# Designing a minibinder against a transposase

Target, a transposase or one domain of it: MKTKNEDKRKRTNYSVAFKMQVVEEVENGLISAEGARKLYGIPGKDSIPSWIEKYGINNRINKAVYVMTQKEELELVVFRKENKRLKKALDDSHVQVLAWESLVEIAEEELHVNLKKKFGSQLAKKLEEKLTQSD

Starting minibinder: SREREARDLVAIAERIGARLLGRIMRGMPEPSPETLRNERRMKRRLRRIGRRYVRGELPNEQEMLIELLEVLYEYAVALVRERLRNQ

The predicted pose of the binder on its target:
């Protein structure tokens, strides 16, 4: 049975190297946390569990998960930008097709000629060049 | 005469422009101020091309027609873009 004074346990500054050694021994099953406390004279039953939380394999795993989440967030941003770009390119293509088809049909009726046959690819190329320039 | 050729082709081009408006904007309410500005700009550009042909600045009717169709295509694109924005 502990008295009130036993809660003011003496603090000992253990090196990081020592803490990591104890954590490794416990994680590898060489000794229990309670056994390590007794063997090394470590006060308080929360010290070794705290060291395992800080230096143990779970901390290394949590760090790796954090990096993966940030990579996934960056990938999502890239995908959203590319999706917006592709949609704009598709919309621009729809505009060009509708405009071109309307113009050719009406112009052929009004001019009484086959524009494709009479002007061939020369007209299409020249129009395409001017439209690309004005973009 | 170059004057008659220009007059006839520009008149045809203006009719094409009117038909483009009717076809592309079918079912839309009254033309927007943007549509009206684009129509005026298109007509001015068509008539300028005709004047350039009369002055000998274009080598033949084929080159005049190509330039007229370029103006009409730009007008058609503007109409389609306006239509799609209002859907």
């Amino acid at each position: 049975m502990k008295t009130k004074n036993e809660d003011k346990r003496k603090r000992t500054n253990y090196s990081v190297a020592f803490k990591m050694q104890v954590v490794e021994e416990v994680e590898n099953g060489l000794i229990s946390a309670e056994g390590a406390r007794k063997l090394y004279g470590i006060p308080g039953k929360d010290s070794i569990p705290s060291w395992i939380e800080k230096y143990g394999i779970n901390n290394r795993i949590n760090k790796a998960v954090y990096v993966m989440t940030q990579k996934e967030e960056l990938e999502l941003v890239v995908f959203r930008k590319e999706n917006k770009r592709l949609k704009k390119a598709l919309d621009d293509s729809h505009v060009q097709v509708l405009a071109w088809e309307s113009l050719v049909e009406i112009a052929e009726e009004e001019l009484h000629v086959n524009l494709k046959k009479k002007f061939g690819s020369q007209l299409a190329k020249k129009l395409e060049e001017k439209l690309t320039q004005s973009d | 005469s170059r004057e008659r050729e220009a007059r006839d082709l520009v008149a045809i081009a203006e009719r094409i422009g009117a038909r483009l408006l009717g076809r592309i904007m079918r079912g839309m309410p009254e033309p927007s101020p943007e549509t009206l500005r684009n129509e005026r700009r298109m007509k001015r550009r068509l008539r300028r091309i005709g004047r350039r042909y009369v002055r000998g600045e274009l080598p033949n009717e084929q080159e005049m027609l190509i330039e007229l169709l370029e103006v009409l295509y730009e007008y058609a694109v503007a109409l389609v873009r306006e239509r799609l924005r209002n859907q």

The site is a helical surface where hydrophobic target residues, including A99, L103, I106, L111 and F119, lie among glutamates and lysines. The binder meets it with helix 1, around positions 12 to 24, and helix 3, from about position 62 onward. Below, residues numbered above 90 belong to the target and all others to the binder.

All structures and binding outcomes here are computed, not measured. Each variant is built on and compared with the reference, the best design so far, which changes only when a variant beats it.

## I24L and E70D

Q: What follows from swapping an isoleucine for leucine and shortening an acid?

A: With I24L and E70D, the model finds binding about as likely as before. L24 rests against target S102, just as I24 does. D70 forms a salt bridge with K126, which E70 only grazes, but the pair brings no net gain.

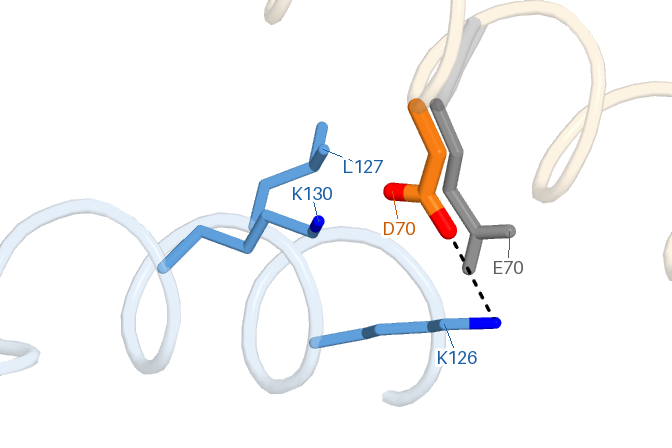
E70D beside target K126, L127 and K130, with the old side chain gray, the new one orange and target residues blue. These views use one predicted model apiece and draw its polar contacts as dashes; a bond that most other predictions lack is treated as absent in the text.

## L20M and E63M

Q: How does the binder respond to a methionine in each contacting helix?

A: L20M with E63M leaves the predicted chance of binding essentially unchanged. M20, flexible and still hydrophobic, keeps the leucine's contacts with target S102, L103 and I106. E63 has no steady partner, and M63 merely brushes Q122.

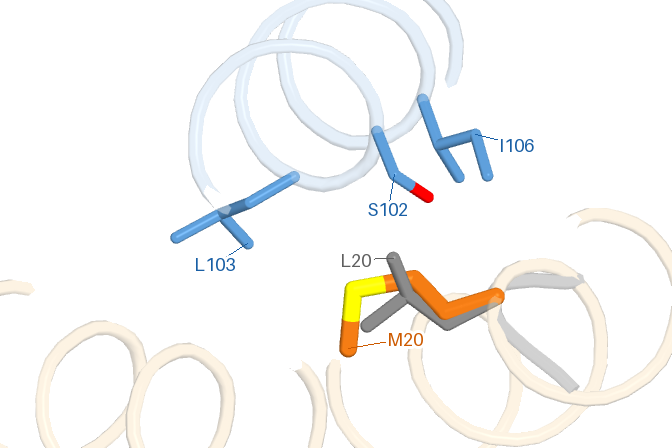
L20M with target S102, L103 and I106.

## A18G and Y73F

Q: What happens when a methyl group and an aromatic hydroxyl are removed?

A: The A18G, Y73F variant is about as likely to bind as the reference, by the model. Position 18 makes no lasting target contact either way. F73 keeps the tyrosine's packing on target A99, W100 and L103 and adds Q96 and L127, while E70 settles against K126. More contacts need not mean a better prediction.

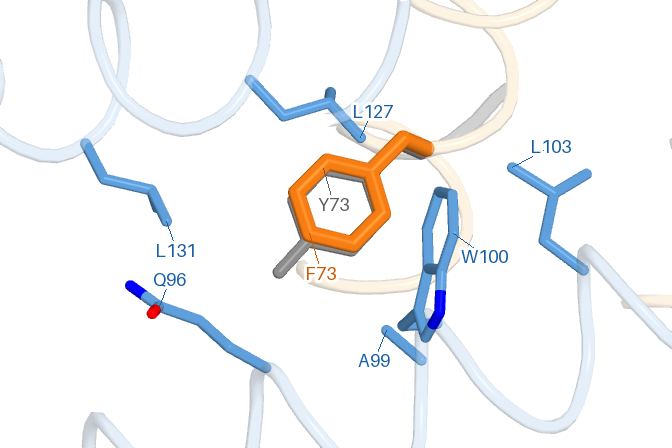
Y73F among target Q96, A99, W100, L103, L127 and L131.

## L20K and L84V

Q: What comes of turning one leucine into lysine and another into valine?

A: L20K with L84V is far less likely to bind, by the model. No reliable bound arrangement emerges, so new contacts cannot be read. In the reference, L20 lies against target S102, L103 and I106, whereas L84 only skims V95. Forcing a charge into that largely nonpolar patch is the probable cause, though L20K is not tested alone.

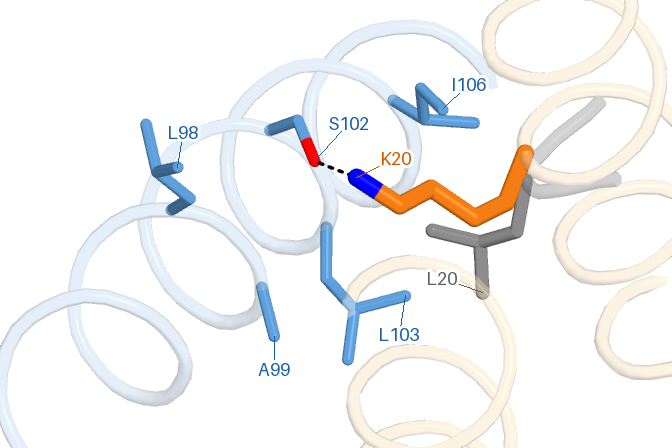
L20K with target L98, A99, S102, L103 and I106.

## R15Y and E63M

Q: How does the design fare with tyrosine at 15 and methionine at 63?

A: R15Y and E63M make binding less likely in the model. Y15 still touches target E110 but cannot reproduce the arginine's salt bridge. M63 again brushes Q122, and Y73 gains K130. Since E63M is tolerated alongside L20M, the lost charge pair is the likelier explanation.

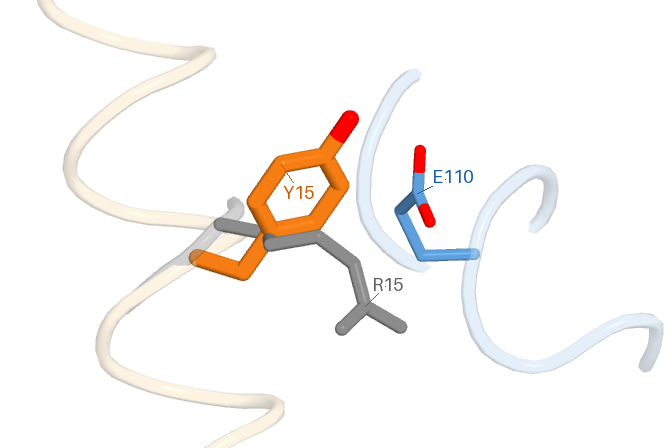
R15Y beside target E110.

## R23K and A76P

Q: What is the effect of exchanging basic residues at 23 and placing proline at 76?

A: The model rates R23K with A76P as less likely to bind. K23 preserves the salt bridge to target E105 and the contact with I106, and adds S102. P76 still meets A99, but Y73 loses L103 and V77 loses A99. Proline cannot donate a backbone hydrogen bond, so it may distort helix 3.

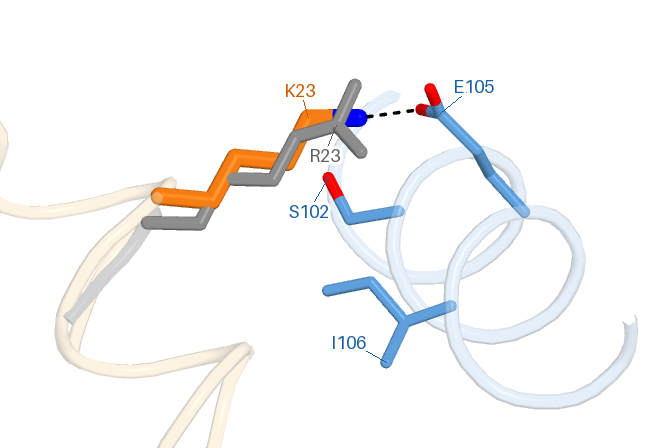
R23K with target S102, E105 and I106.

## L65F and I66V

Q: What if one hydrophobic side chain grows while its neighbor shrinks?

A: L65F with I66V makes little difference to the modelled likelihood of binding. F65 retains target L111 but gives up F119, and V66 only grazes L123 and K126, where I66 sits against K126. A new salt bridge from R23 to E109 may offset the thinner packing.

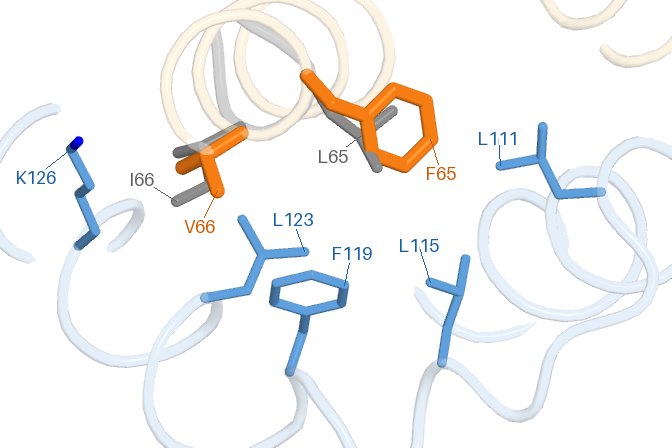
L65F and I66V with target L111, L115, F119, L123 and K126.

## I12M and L84W

Q: How do methionine and tryptophan behave at opposite ends of the interface?

A: By the model, I12M with L84W is neither more nor less likely to bind. M12 adds target E110 to the isoleucine's contact with L111. W84 leans on D91 and H94, where L84 just reaches V95. These peripheral, polar partners may offer a hydrophobic side chain little.

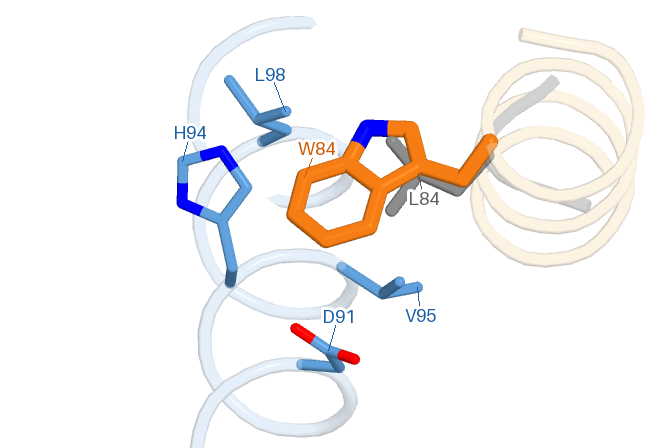
L84W near target D91, H94, V95 and L98.

## R23I and A76E

Q: What results from removing a charge in helix 1 and adding one in helix 3?

A: Binding becomes less likely with R23I and A76E, the model predicts. I23 loses the salt bridge to target E105 and hardly reaches I106. E76 stays on A99 and hydrogen-bonds to S102. L69 gains L103 and Y73 bonds to the Q96 backbone, but L20 loses S102 and L103, and I24 loses S102. Either the missing bridge or crowding by glutamate could be loosening helix 1.

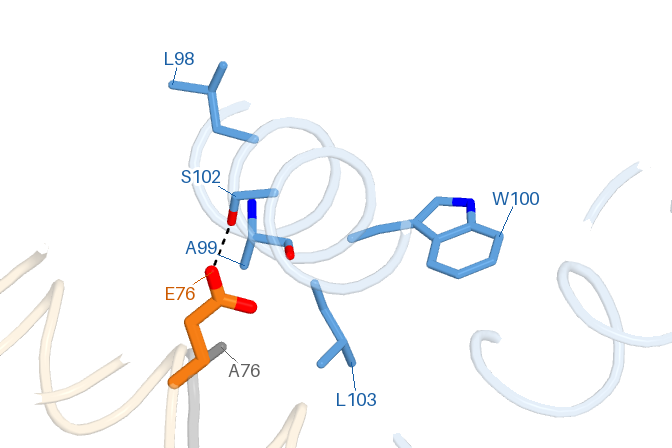
A76E with target L98, A99, W100, S102 and L103.

## Q62D and Y73F

Q: What does aspartate at 62 do together with phenylalanine at 73?

A: Q62D with Y73F is more likely to bind, by the model, and becomes the reference. D62 keeps the glutamine's contact with target F119 and adds a salt bridge to K118. F73 extends from A99, W100 and L103 to L127 and L131, nonpolar surroundings that suit a ring without a hydroxyl. V77 also reaches L131. Y73F brings no gain with A18G, so D62 or the combination may matter, but neither substitution is isolated.

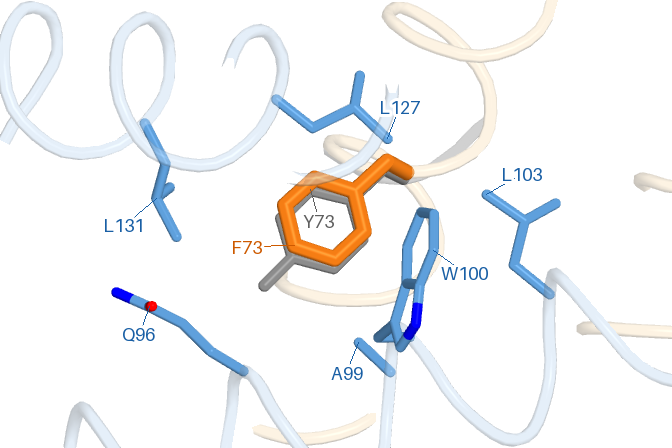
Y73F with target Q96, A99, W100, L103, L127 and L131.

## E63D and E70D

Q: What changes when two glutamates in helix 3 become aspartates?

A: E63D and E70D leave the variant roughly level with the new reference in predicted binding. Position 63 still lacks a steady partner. D70 keeps the salt bridge that E70 now makes with target K130, and trades L127 for K126. I66 gains Q122, while I12 loses E110 and both F73 and V77 lose L131, so those contacts appear dispensable here.

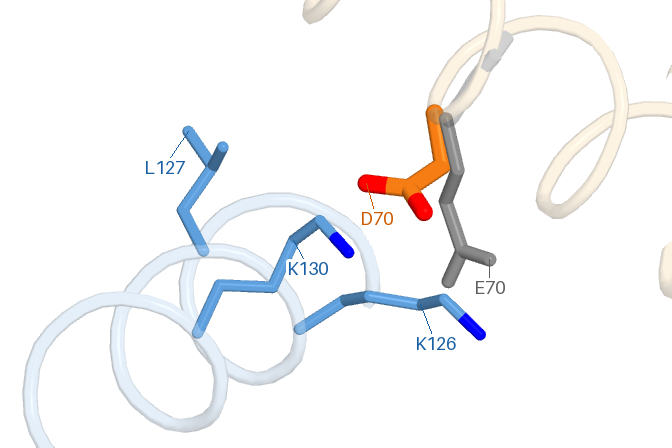
E70D near target K126, L127 and K130.

## A76W and V77Y

Q: How does the interface respond to two adjacent aromatic residues?

A: The A76W, V77Y variant is less likely to bind, according to the model. W76 stays against target A99 and hydrogen-bonds to its backbone. Y77 keeps L131 but exchanges V95 and A99 for Q96. L20 and I24 both lose S102, and E70 loses its bridge to K130, suggesting that the added bulk disturbs a close fit.

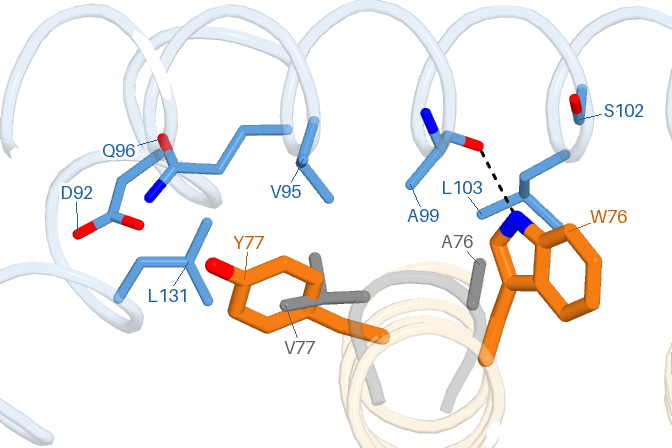
A76W and V77Y with target D92, V95, Q96, A99, S102, L103 and L131.

## V77M and L84F

Q: What about methionine at 77 and phenylalanine at 84?

A: V77M with L84F barely moves the predicted likelihood of binding. M77 holds target V95 and A99 but drops L131, perhaps fitting because it can bend. F84 meets L98, where L84 only skims H94 and V95, and I66 gains K126.

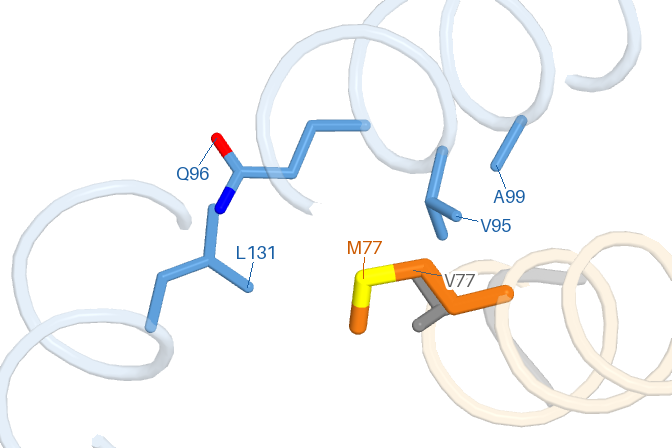
V77M with target V95, Q96, A99 and L131.

## I12V and L69Y

Q: What follows from trimming position 12 and enlarging position 69?

A: I12V with L69Y comes out less likely to bind in the model. V12 keeps target L111 but loses E110, and Y69 meets F119 instead of L115. R19 also loses packing on E110, L65 on L111 and E70 on L127. The larger, polar-tipped ring may fit poorly on this hydrophobic surface, although I12V could contribute.

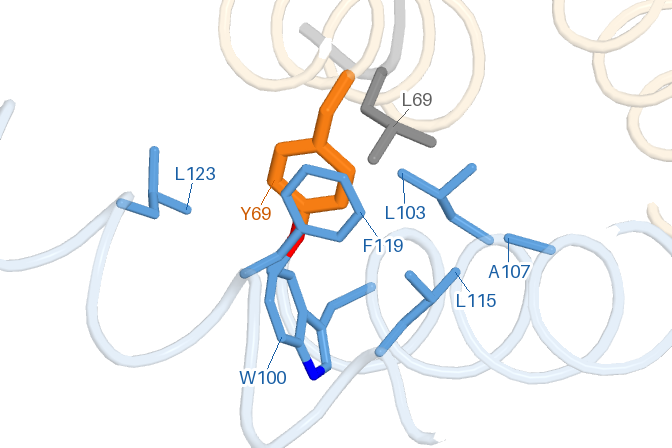
L69Y among target W100, L103, A107, L115, F119 and L123.

## I66V and R81K

Q: How do two conservative substitutions in helix 3 fare?

A: The model gives I66V with R81K much the same chance of binding as the reference. V66 touches target F119 as I66 does, and the lysine's hydrocarbon stem can stand in for arginine's against V95.

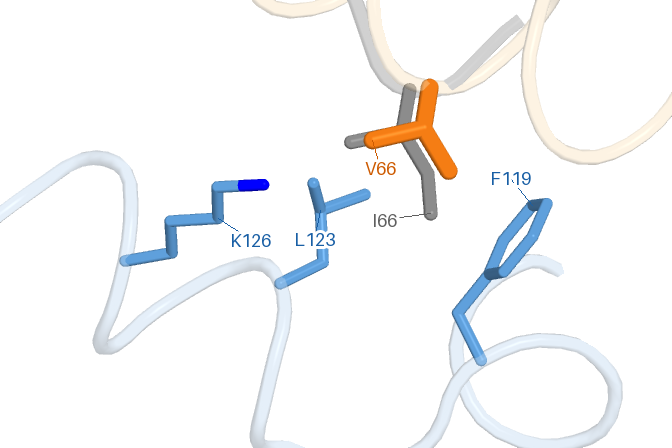
I66V near target F119, L123 and K126.

## V10I and I12T

Q: What happens with isoleucine at 10 and threonine at 12?

A: Predicted binding is about as likely with V10I and I12T as without them. Position 10 stays clear of the target. T12, branched like isoleucine, preserves the contacts with E110 and L111. E70 loses its salt bridge to K130 at no evident cost.

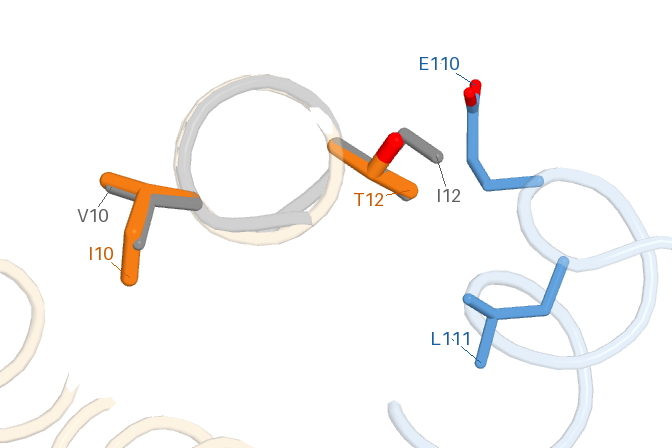
V10I and I12T with target E110 and L111.

## E70A and E74M

Q: What is the result of replacing two acids with nonpolar residues?

A: E70A with E74M is more likely to bind, by the model, and becomes the reference. Both salt bridges to target K130 disappear. A70 still touches K130 but loses L127, while M74 lies against K130 and L131. E63 gains a hydrogen bond to Q122 and I66 gains Q122 and K126, though I12 loses E110 and V77 loses L131. Nonpolar packing may be worth more here than exposed charge pairs, but the two substitutions cannot be separated.

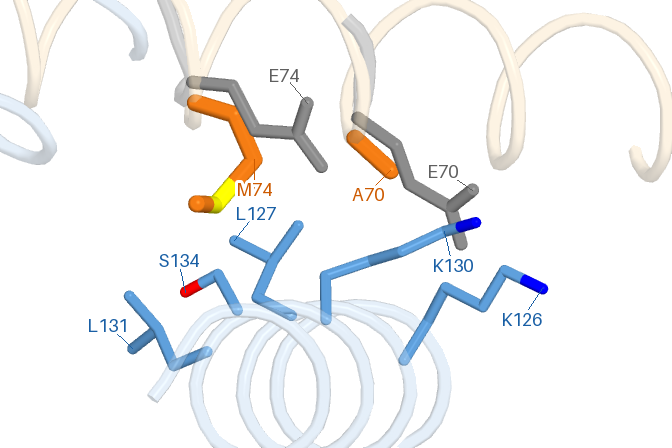
E70A and E74M with target K126, L127, K130, L131 and S134.

## What the target wants from a binder

The best design carries Q62D, E70A, Y73F and E74M. By the model, it is far more likely to bind than the starting design, and its interface is confidently predicted.

Final sequence: SREREARDLVAIAERIGARLLGRIMRGMPEPSPETLRNERRMKRRLRRIGRRYVRGELPNEDEMLIELLAVLFMYAVALVRERLRNQ

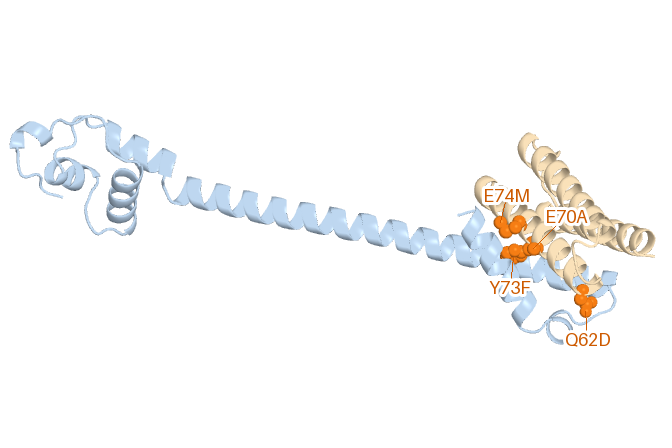
The final complex, with the target pale blue, the binder pale orange and side chains that differ from the start as orange spheres.

On helix 1, the predictions favor hydrophobic residues at 16 and 20 against target I106 and its neighbors, with leucine or methionine serving at 20. Basic residues at 15, 19 and 23 complement target E105, E109 and E110.

On helix 3, they favor hydrophobic residues at 65, 66 and 69 against target L111, L115, F119 and L123, and an aromatic ring at 73 against W100 and L103. Alanine at 76 and aliphatic residues at 77 and 80 cover V95 and A99. The improvements come in pairs: aspartate at 62, facing K118, with phenylalanine at 73; and alanine at 70 with methionine at 74, by K130 and L131. Positions 12, 63 and 84 appear more forgiving.

The predictions argue against lysine at 20, loss of the positive charge at 15 or 23, tyrosine at 69 or 77, and proline, glutamate or tryptophan at 76. Each of these warnings is an inference from paired substitutions.